Fitting a minibinder to electron transfer flavoprotein subunit alpha

This site poses a problem of mixed chemistry. Leucines, methionines and a phenylalanine offer oily surface to bury, but they lie among charged and polar groups that give up water reluctantly. A binder has to cover the former while leaving the latter with partners or solvent.

The target is electron transfer flavoprotein subunit alpha from Pseudomonadota, possibly just one domain of it: MSNTQKTILVIAQHNKPEALRMATGLTLLDDEVRVAVLGELGDDQDTLMQMEALEFAEAPVESIAAETDEGMGRLADAIIGADAVYVI

The starting design is a helical minibinder of 93 residues: SKILAKILANVVKVLKKNKNDLEKGKKLAKIFLEAALPKVDKEVAKKADKIIKKIEKVKPKEKAIKKLKEELKKKAIKEAGEDEEEIVNLLNN

The site spans two helical stretches of the target, Arg21 to Leu28 and Met49 to Ala57, plus the loop residues Leu29 and Asp30. The binder faces it mainly with its first two helices. All structures here are predicted, and every verdict on binding is computed from them, not measured. Each mutant is made from, and compared with, the current lead, meaning the best design so far. Swaps are always in the binder.

Q: What does Asn10Lys + Lys39Ile do to the starting design?

A: The mutant is a much better predicted binder and becomes the current lead. In helix 1, Asn10 only grazes the target's Leu28 and Phe56, whereas Lys10 rests against that leucine. In helix 2, Ile39 keeps the old lysine's contacts with target Gly25 and Leu26 and adds Leu29, plausibly a better match for this oily patch. The pair wins even though binder Lys2 loses its salt bridge to target Asp30 and binder Lys6 loses its hydrogen bonds to the target backbone.

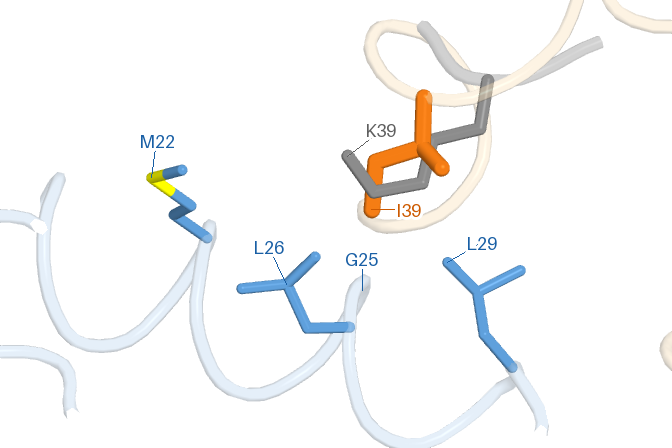
Lys39Ile near target Gly25, Leu26 and Leu29, with the old side chain gray, the new one orange and target residues blue. In every panel, a dashed line is a polar contact in that particular model; the text counts only contacts that most of the models share.

Q: How does Ile31Pro + Glu85Asp fare?

A: Computed binding goes down sharply, and the binder can no longer be placed reliably. Ile31 lies against the target's Met49, while Glu85 has no lasting contact. Proline lacks a backbone NH, so disruption of helix 2 is the likelier cause.

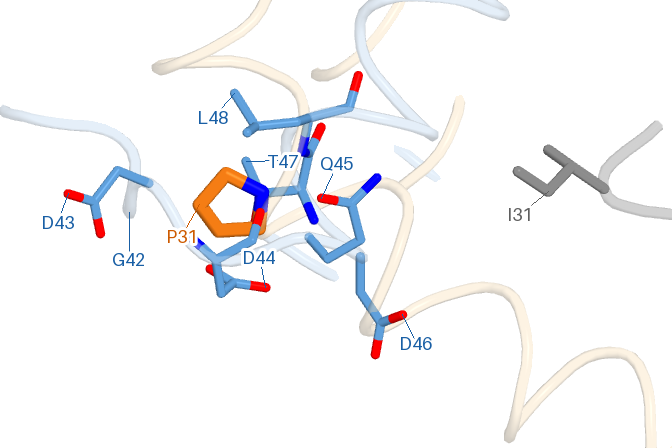
Ile31Pro laid onto the earlier design's pose, with target residues Gly42 to Leu48.

Q: What happens with Ile7Phe + Phe32Lys?

A: The modelled interface deteriorates badly, leaving no trustworthy pose. Ile7 touches the target's Leu28, and Phe32 nestles among its Thr24, Leu28, Ala53, Phe56 and Ala57. A charge in that largely nonpolar hollow should be costly, though extra bulk at position 7 may also hurt.

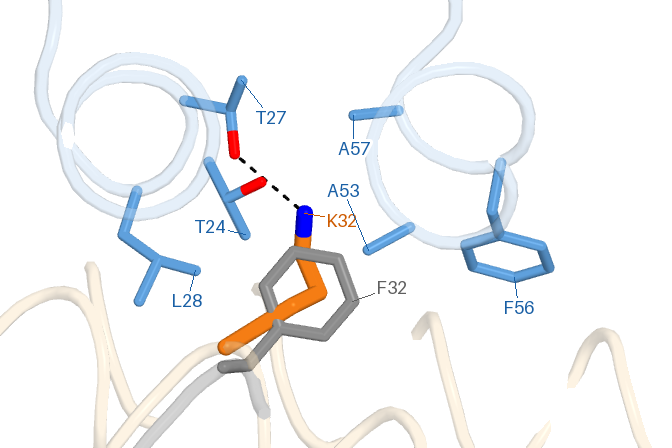
Phe32Lys among target Thr24, Leu28, Ala53, Phe56 and Ala57.

Q: And Lys24Arg + Ile39Ala?

A: This is a far poorer predicted binder. Arg24 preserves the lysine's salt bridge to target Glu52, but Ala39 falls short of the target's Gly25, Leu26 and Leu29. Uncovering that patch probably explains the drop.

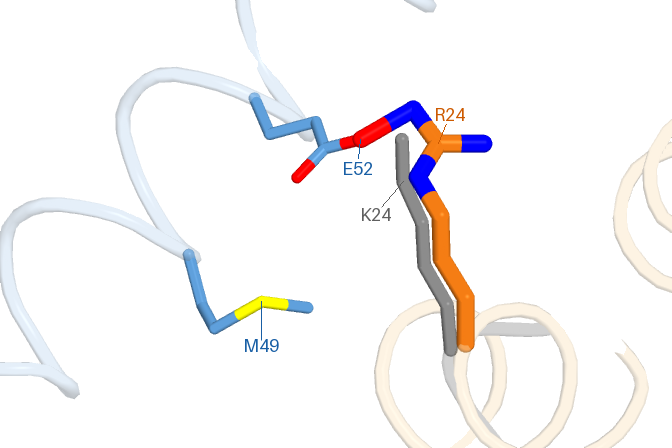
Lys24Arg beside target Met49 and Glu52.

Q: What comes of Val14Glu + Ala35Thr?

A: Computed binding goes down steeply, and the pose becomes uncertain. In the current lead, Val14 meets the target's Phe56 and Ala35 meets its Thr24. A carboxylate is a poor partner for an aromatic face, and branched threonine suits a helix less than alanine does, so either could be responsible.

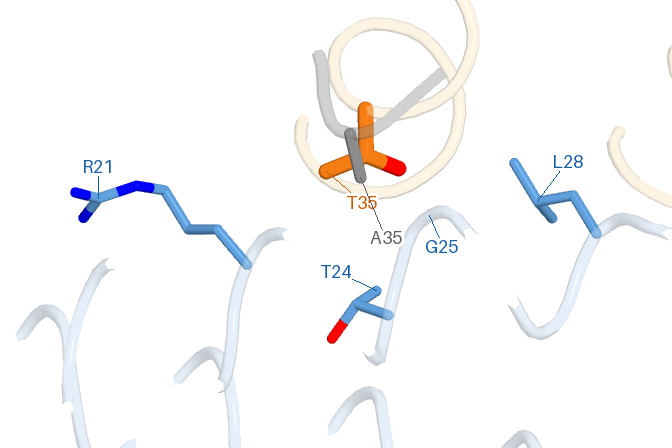
Ala35Thr near target Arg21, Thr24, Gly25 and Leu28.

Q: Where does Phe32Tyr + Ala36Val leave the design?

A: The modelled interface deteriorates greatly. Tyr32 keeps most of the phenylalanine's packing and hydrogen-bonds to the target backbone at Ala53 and Ala57. Val36 presses on target Gly25 and Leu28, where alanine only brushed the leucine. These contacts don't explain the loss, although crowding or the cost of burying a hydroxyl might.

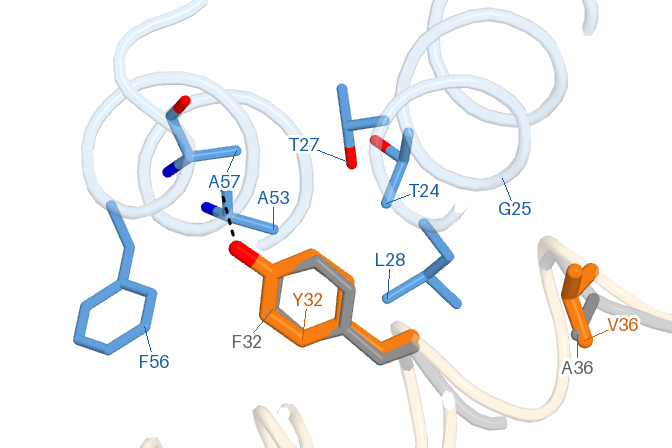
Phe32Tyr + Ala36Val with target Thr24, Gly25, Leu28, Ala53, Phe56 and Ala57.

Q: What about Leu28Glu + Phe32Asn + Ala36Pro?

A: The result is a much poorer predicted binder with no dependable pose. The binder's own Leu28 normally covers target Met49, Glu52 and Ala53, so glutamate there would face a like charge. Asn32 gives up the aromatic ring, and Pro36 likely strains helix 2. Any of these could be enough.

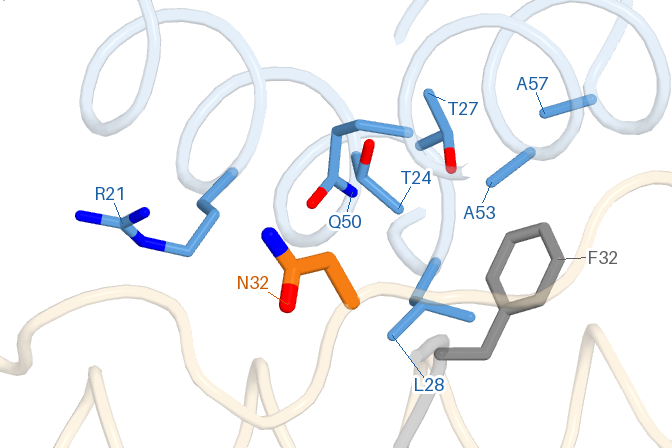
Phe32Asn laid onto the earlier design's pose, near target Thr24, Leu28, Ala53 and Ala57.

Q: What is the effect of Lys10Ser + Lys13Thr?

A: Computed binding goes down a long way. Ser10 hardly reaches the target's Leu28, against which lysine lays its long chain. Thr13 makes firmer contact with target Phe56 than Lys13 does, so lost reach at position 10 is the more natural suspect.

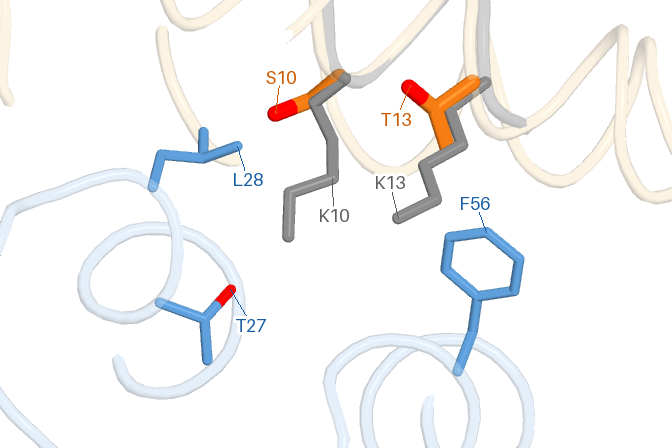
Lys10Ser + Lys13Thr beside target Thr27, Leu28 and Phe56.

Q: How does Val14Asp + Lys17Arg + Phe32Leu compare?

A: It is a far poorer predicted binder. Arg17 still leans on the target's Phe56, but Asp14 mostly loses valine's contact with that ring. Leu32 retains only Phe56 from the hollow that phenylalanine fills, suggesting that size and shape matter here as well as oiliness.

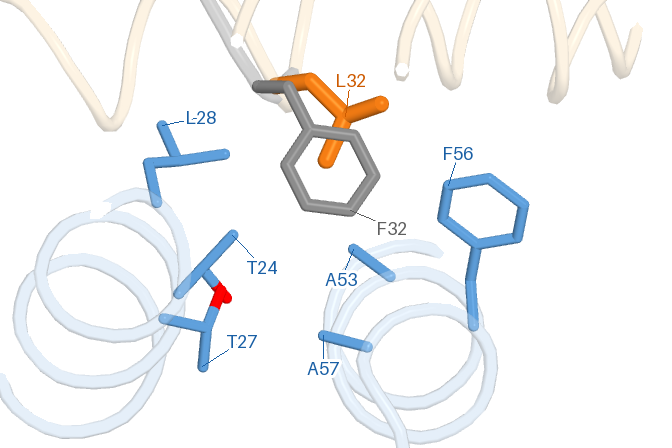
Phe32Leu among target Thr24, Leu28, Ala53, Phe56 and Ala57.

Q: What does Lys10Trp + Lys24His bring?

A: The modelled interface deteriorates. Trp10 extends beyond target Leu28 to Phe56 and Ala57, while His24 trades the salt bridge to target Glu52 for a hydrogen bond and packing on Glu52 and Met49. Binder Lys2 and Lys6 regain polar contacts with the target loop, but binder Lys27 leaves Met49 and binder Glu86 approaches the like charge of target Asp30. Poorer charge matching may outweigh the added packing.

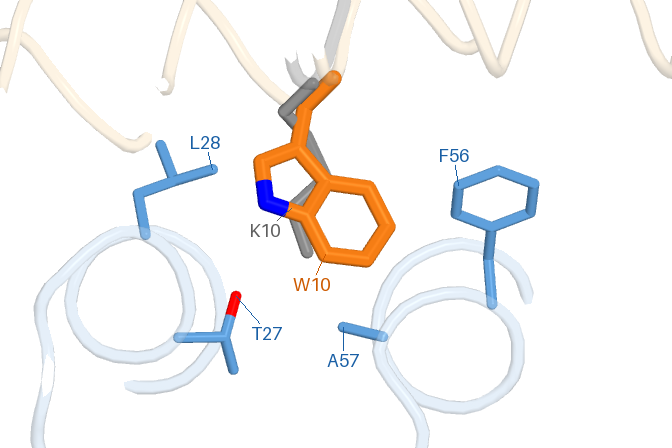
Lys10Trp near target Thr27, Leu28, Phe56 and Ala57.

Q: How does Ile3Met + Lys27Ile + Ile39Pro turn out?

A: Computed binding goes down heavily, and the prediction settles on no clear pose. Ile3 touches the target's Leu29, Lys27 its Met49, and Ile39 its patch around Leu26. Proline could both uncover that patch and distort helix 2, though the other swaps may contribute.

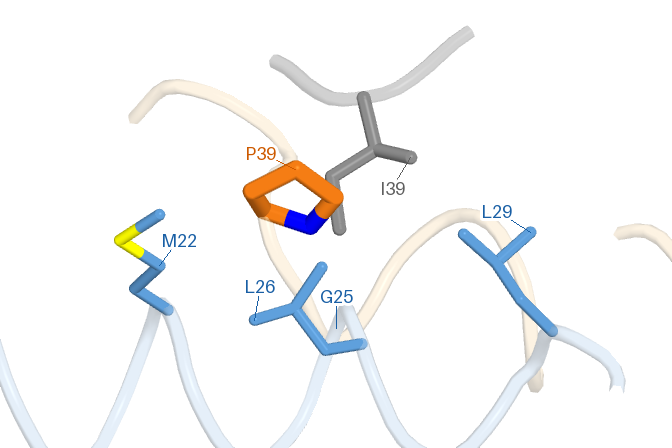
Ile39Pro laid onto the earlier design's pose, near target Met22, Gly25, Leu26 and Leu29.

Q: What happens with Ile3Thr + Ile31Thr + Ala35Asp?

A: The modelled interface improves greatly, and this mutant becomes the current lead. Thr3 largely lets go of target Leu29, while Thr31 stays on Met49. Asp35 keeps alanine's contact with target Thr24, adds Arg21 and hydrogen-bonds to Gln50. An acid plausibly suits this polar, positively charged corner. Binder Lys10 also gains hydrogen bonds to the target backbone at Leu28 and Leu29, so the credit cannot go to one swap.

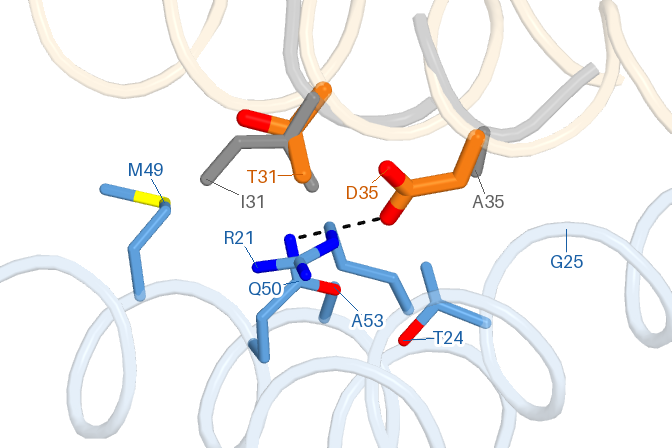
Ala35Asp + Ile31Thr with target Arg21, Thr24, Met49 and Gln50.

Q: And Val14Glu + Leu28Arg + Asp35Asn?

A: This mutant is a much poorer predicted binder whose placement is unreliable. Charges replace the binder's nonpolar contacts with target Phe56 and Ala53, while Asn35 removes the negative charge beside target Arg21. All three changes could cost something.

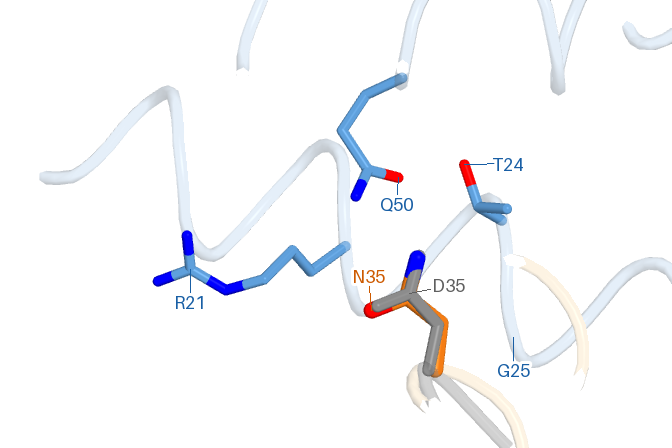
Asp35Asn laid onto the earlier design's pose, near target Arg21, Thr24, Gly25 and Gln50.

Q: What follows from Lys13Glu + Leu33Ile + Val40Thr?

A: Computed binding goes down sharply, with no convincing pose. The original residues only skim the target, at Phe56, Leu28 and Leu29 respectively, so their contacts explain little. The charge reversal or altered packing within the binder may be involved.

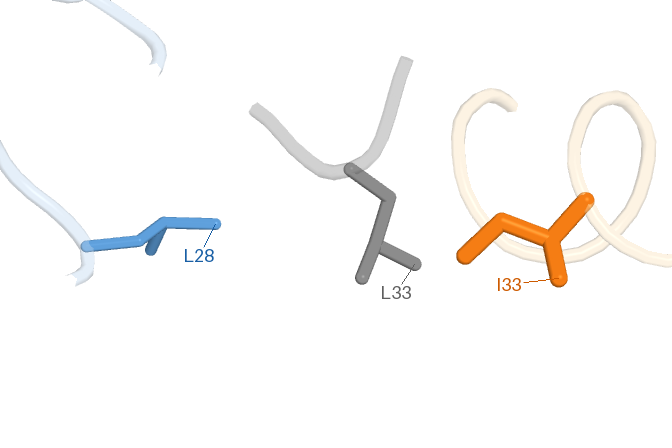
Leu33Ile laid onto the earlier design's pose, beside target Leu28.

Q: How does Lys6Arg + Leu28Phe + Glu86Arg fare?

A: It is a poorer predicted binder. Arg6 keeps the salt bridge to target Asp30, and Arg86, in helix 5, adds another. Phe28 picks up target Phe56 but loses leucine's contact with Met49, and binder Lys24 stops packing against target Glu52. The extra salt bridge apparently cannot offset this rearrangement.

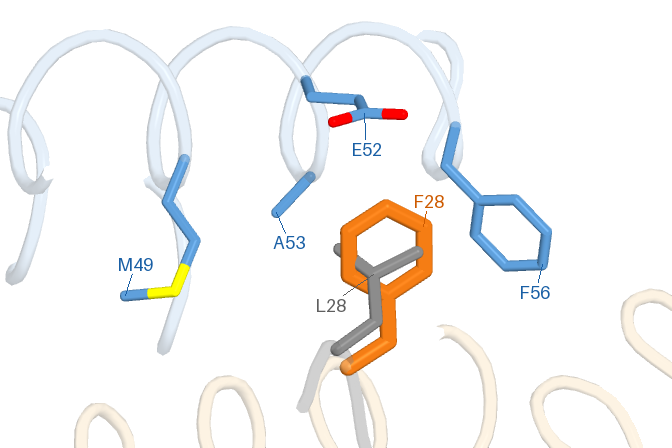
Leu28Phe near target Met49, Glu52, Ala53 and Phe56.

Q: What does Leu33Thr + Ile39Leu do?

A: The modelled interface deteriorates severely, and the binder shifts. Thr33 loses a faint contact with target Leu28, and Leu39 meets target Arg21 instead of Gly25 and Leu26. Binder Ala36 and Leu37 find new packing, but Asp35 leaves its partners and ends up near the target's Asp46, a like charge. Which swap drives the move is unclear.

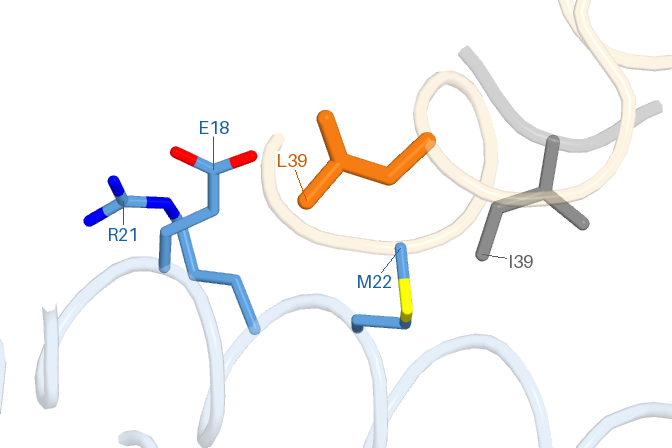
Ile39Leu, with the old binder laid onto the new pose, near target Glu18, Arg21 and Met22.

Q: What comes of Lys16Arg + Ala48Leu?

A: Computed binding goes up, making this the current lead. Neither position, in helix 1 and helix 3 respectively, contacts the target consistently before or after. Contacts therefore don't explain the gain, though an effect on the binder's own fold is possible.

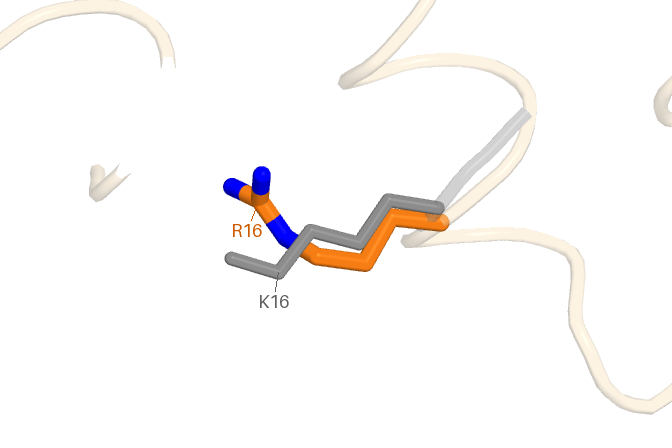
Lys16Arg, with no target residue close enough to be drawn.

Q: What about Asp35Ala + Ile39Lys?

A: Restoring these starting residues gives a far poorer predicted binder. Ala35 keeps target Thr24 but loses Arg21 and the hydrogen bond to Gln50. Lys39 touches target Met22 and Leu26 instead of Gly25 and Leu26, and binder Thr31 comes off target Met49. This supports the value of Asp35 and Ile39 as a pair without separating them.

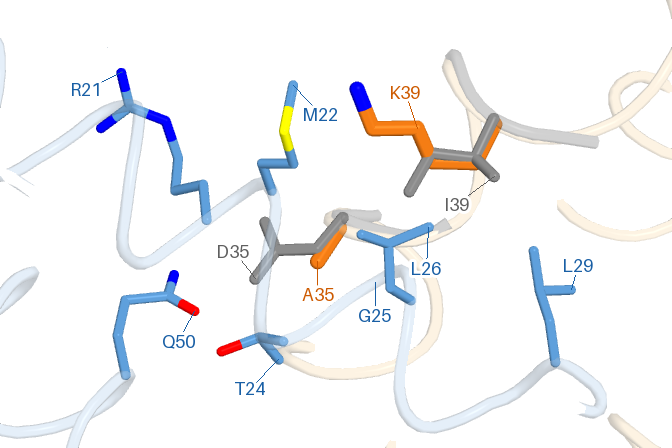
Asp35Ala + Ile39Lys with target Arg21, Met22, Thr24, Gly25, Leu26 and Gln50.

The best design overall carries Ile3Thr + Asn10Lys + Lys16Arg + Ile31Thr + Ala35Asp + Lys39Ile + Ala48Leu. It is a much better predicted binder than the start, with a confidently modelled interface.

Its sequence is: SKTLAKILAKVVKVLRKNKNDLEKGKKLAKTFLEDALPIVDKEVAKKLDKIIKKIEKVKPKEKAIKKLKEELKKKAIKEAGEDEEEIVNLLNN

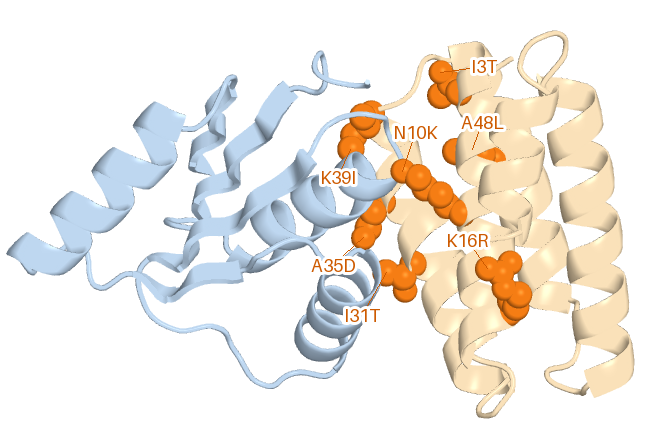
The final complex, with the target pale blue, the binder pale orange and side chains that differ from the start as orange spheres.

So what does this target want? Because the swaps come in groups, the lessons for single positions are inferences. The predictions favor a nonpolar center, with binder Phe32 in the hollow between the target's helices, binder Leu28 over its Ala53, Val14 against its Phe56 and Ile7 on its Leu28 and Leu29. Ile39 extends that cover to target Gly25 and Leu26.

Around the center, they favor well-placed polar groups. Binder Asp35 sits by target Arg21 and hydrogen-bonds to Gln50, and Lys6 pairs with target Asp30. Binder Lys10 both lies along target Leu28 and hydrogen-bonds to the backbone from Thr27 to Leu29. Threonine is enough at position 31 to touch target Met49.

The predictions disfavor mutants with proline in helix 2, charges at positions 14, 28 or 32, short side chains at 10 or 39, or any tested replacement for Phe32. Extra bulk and extra polar contacts are no guarantee of a better modelled interface: each side chain has to suit the patch it faces.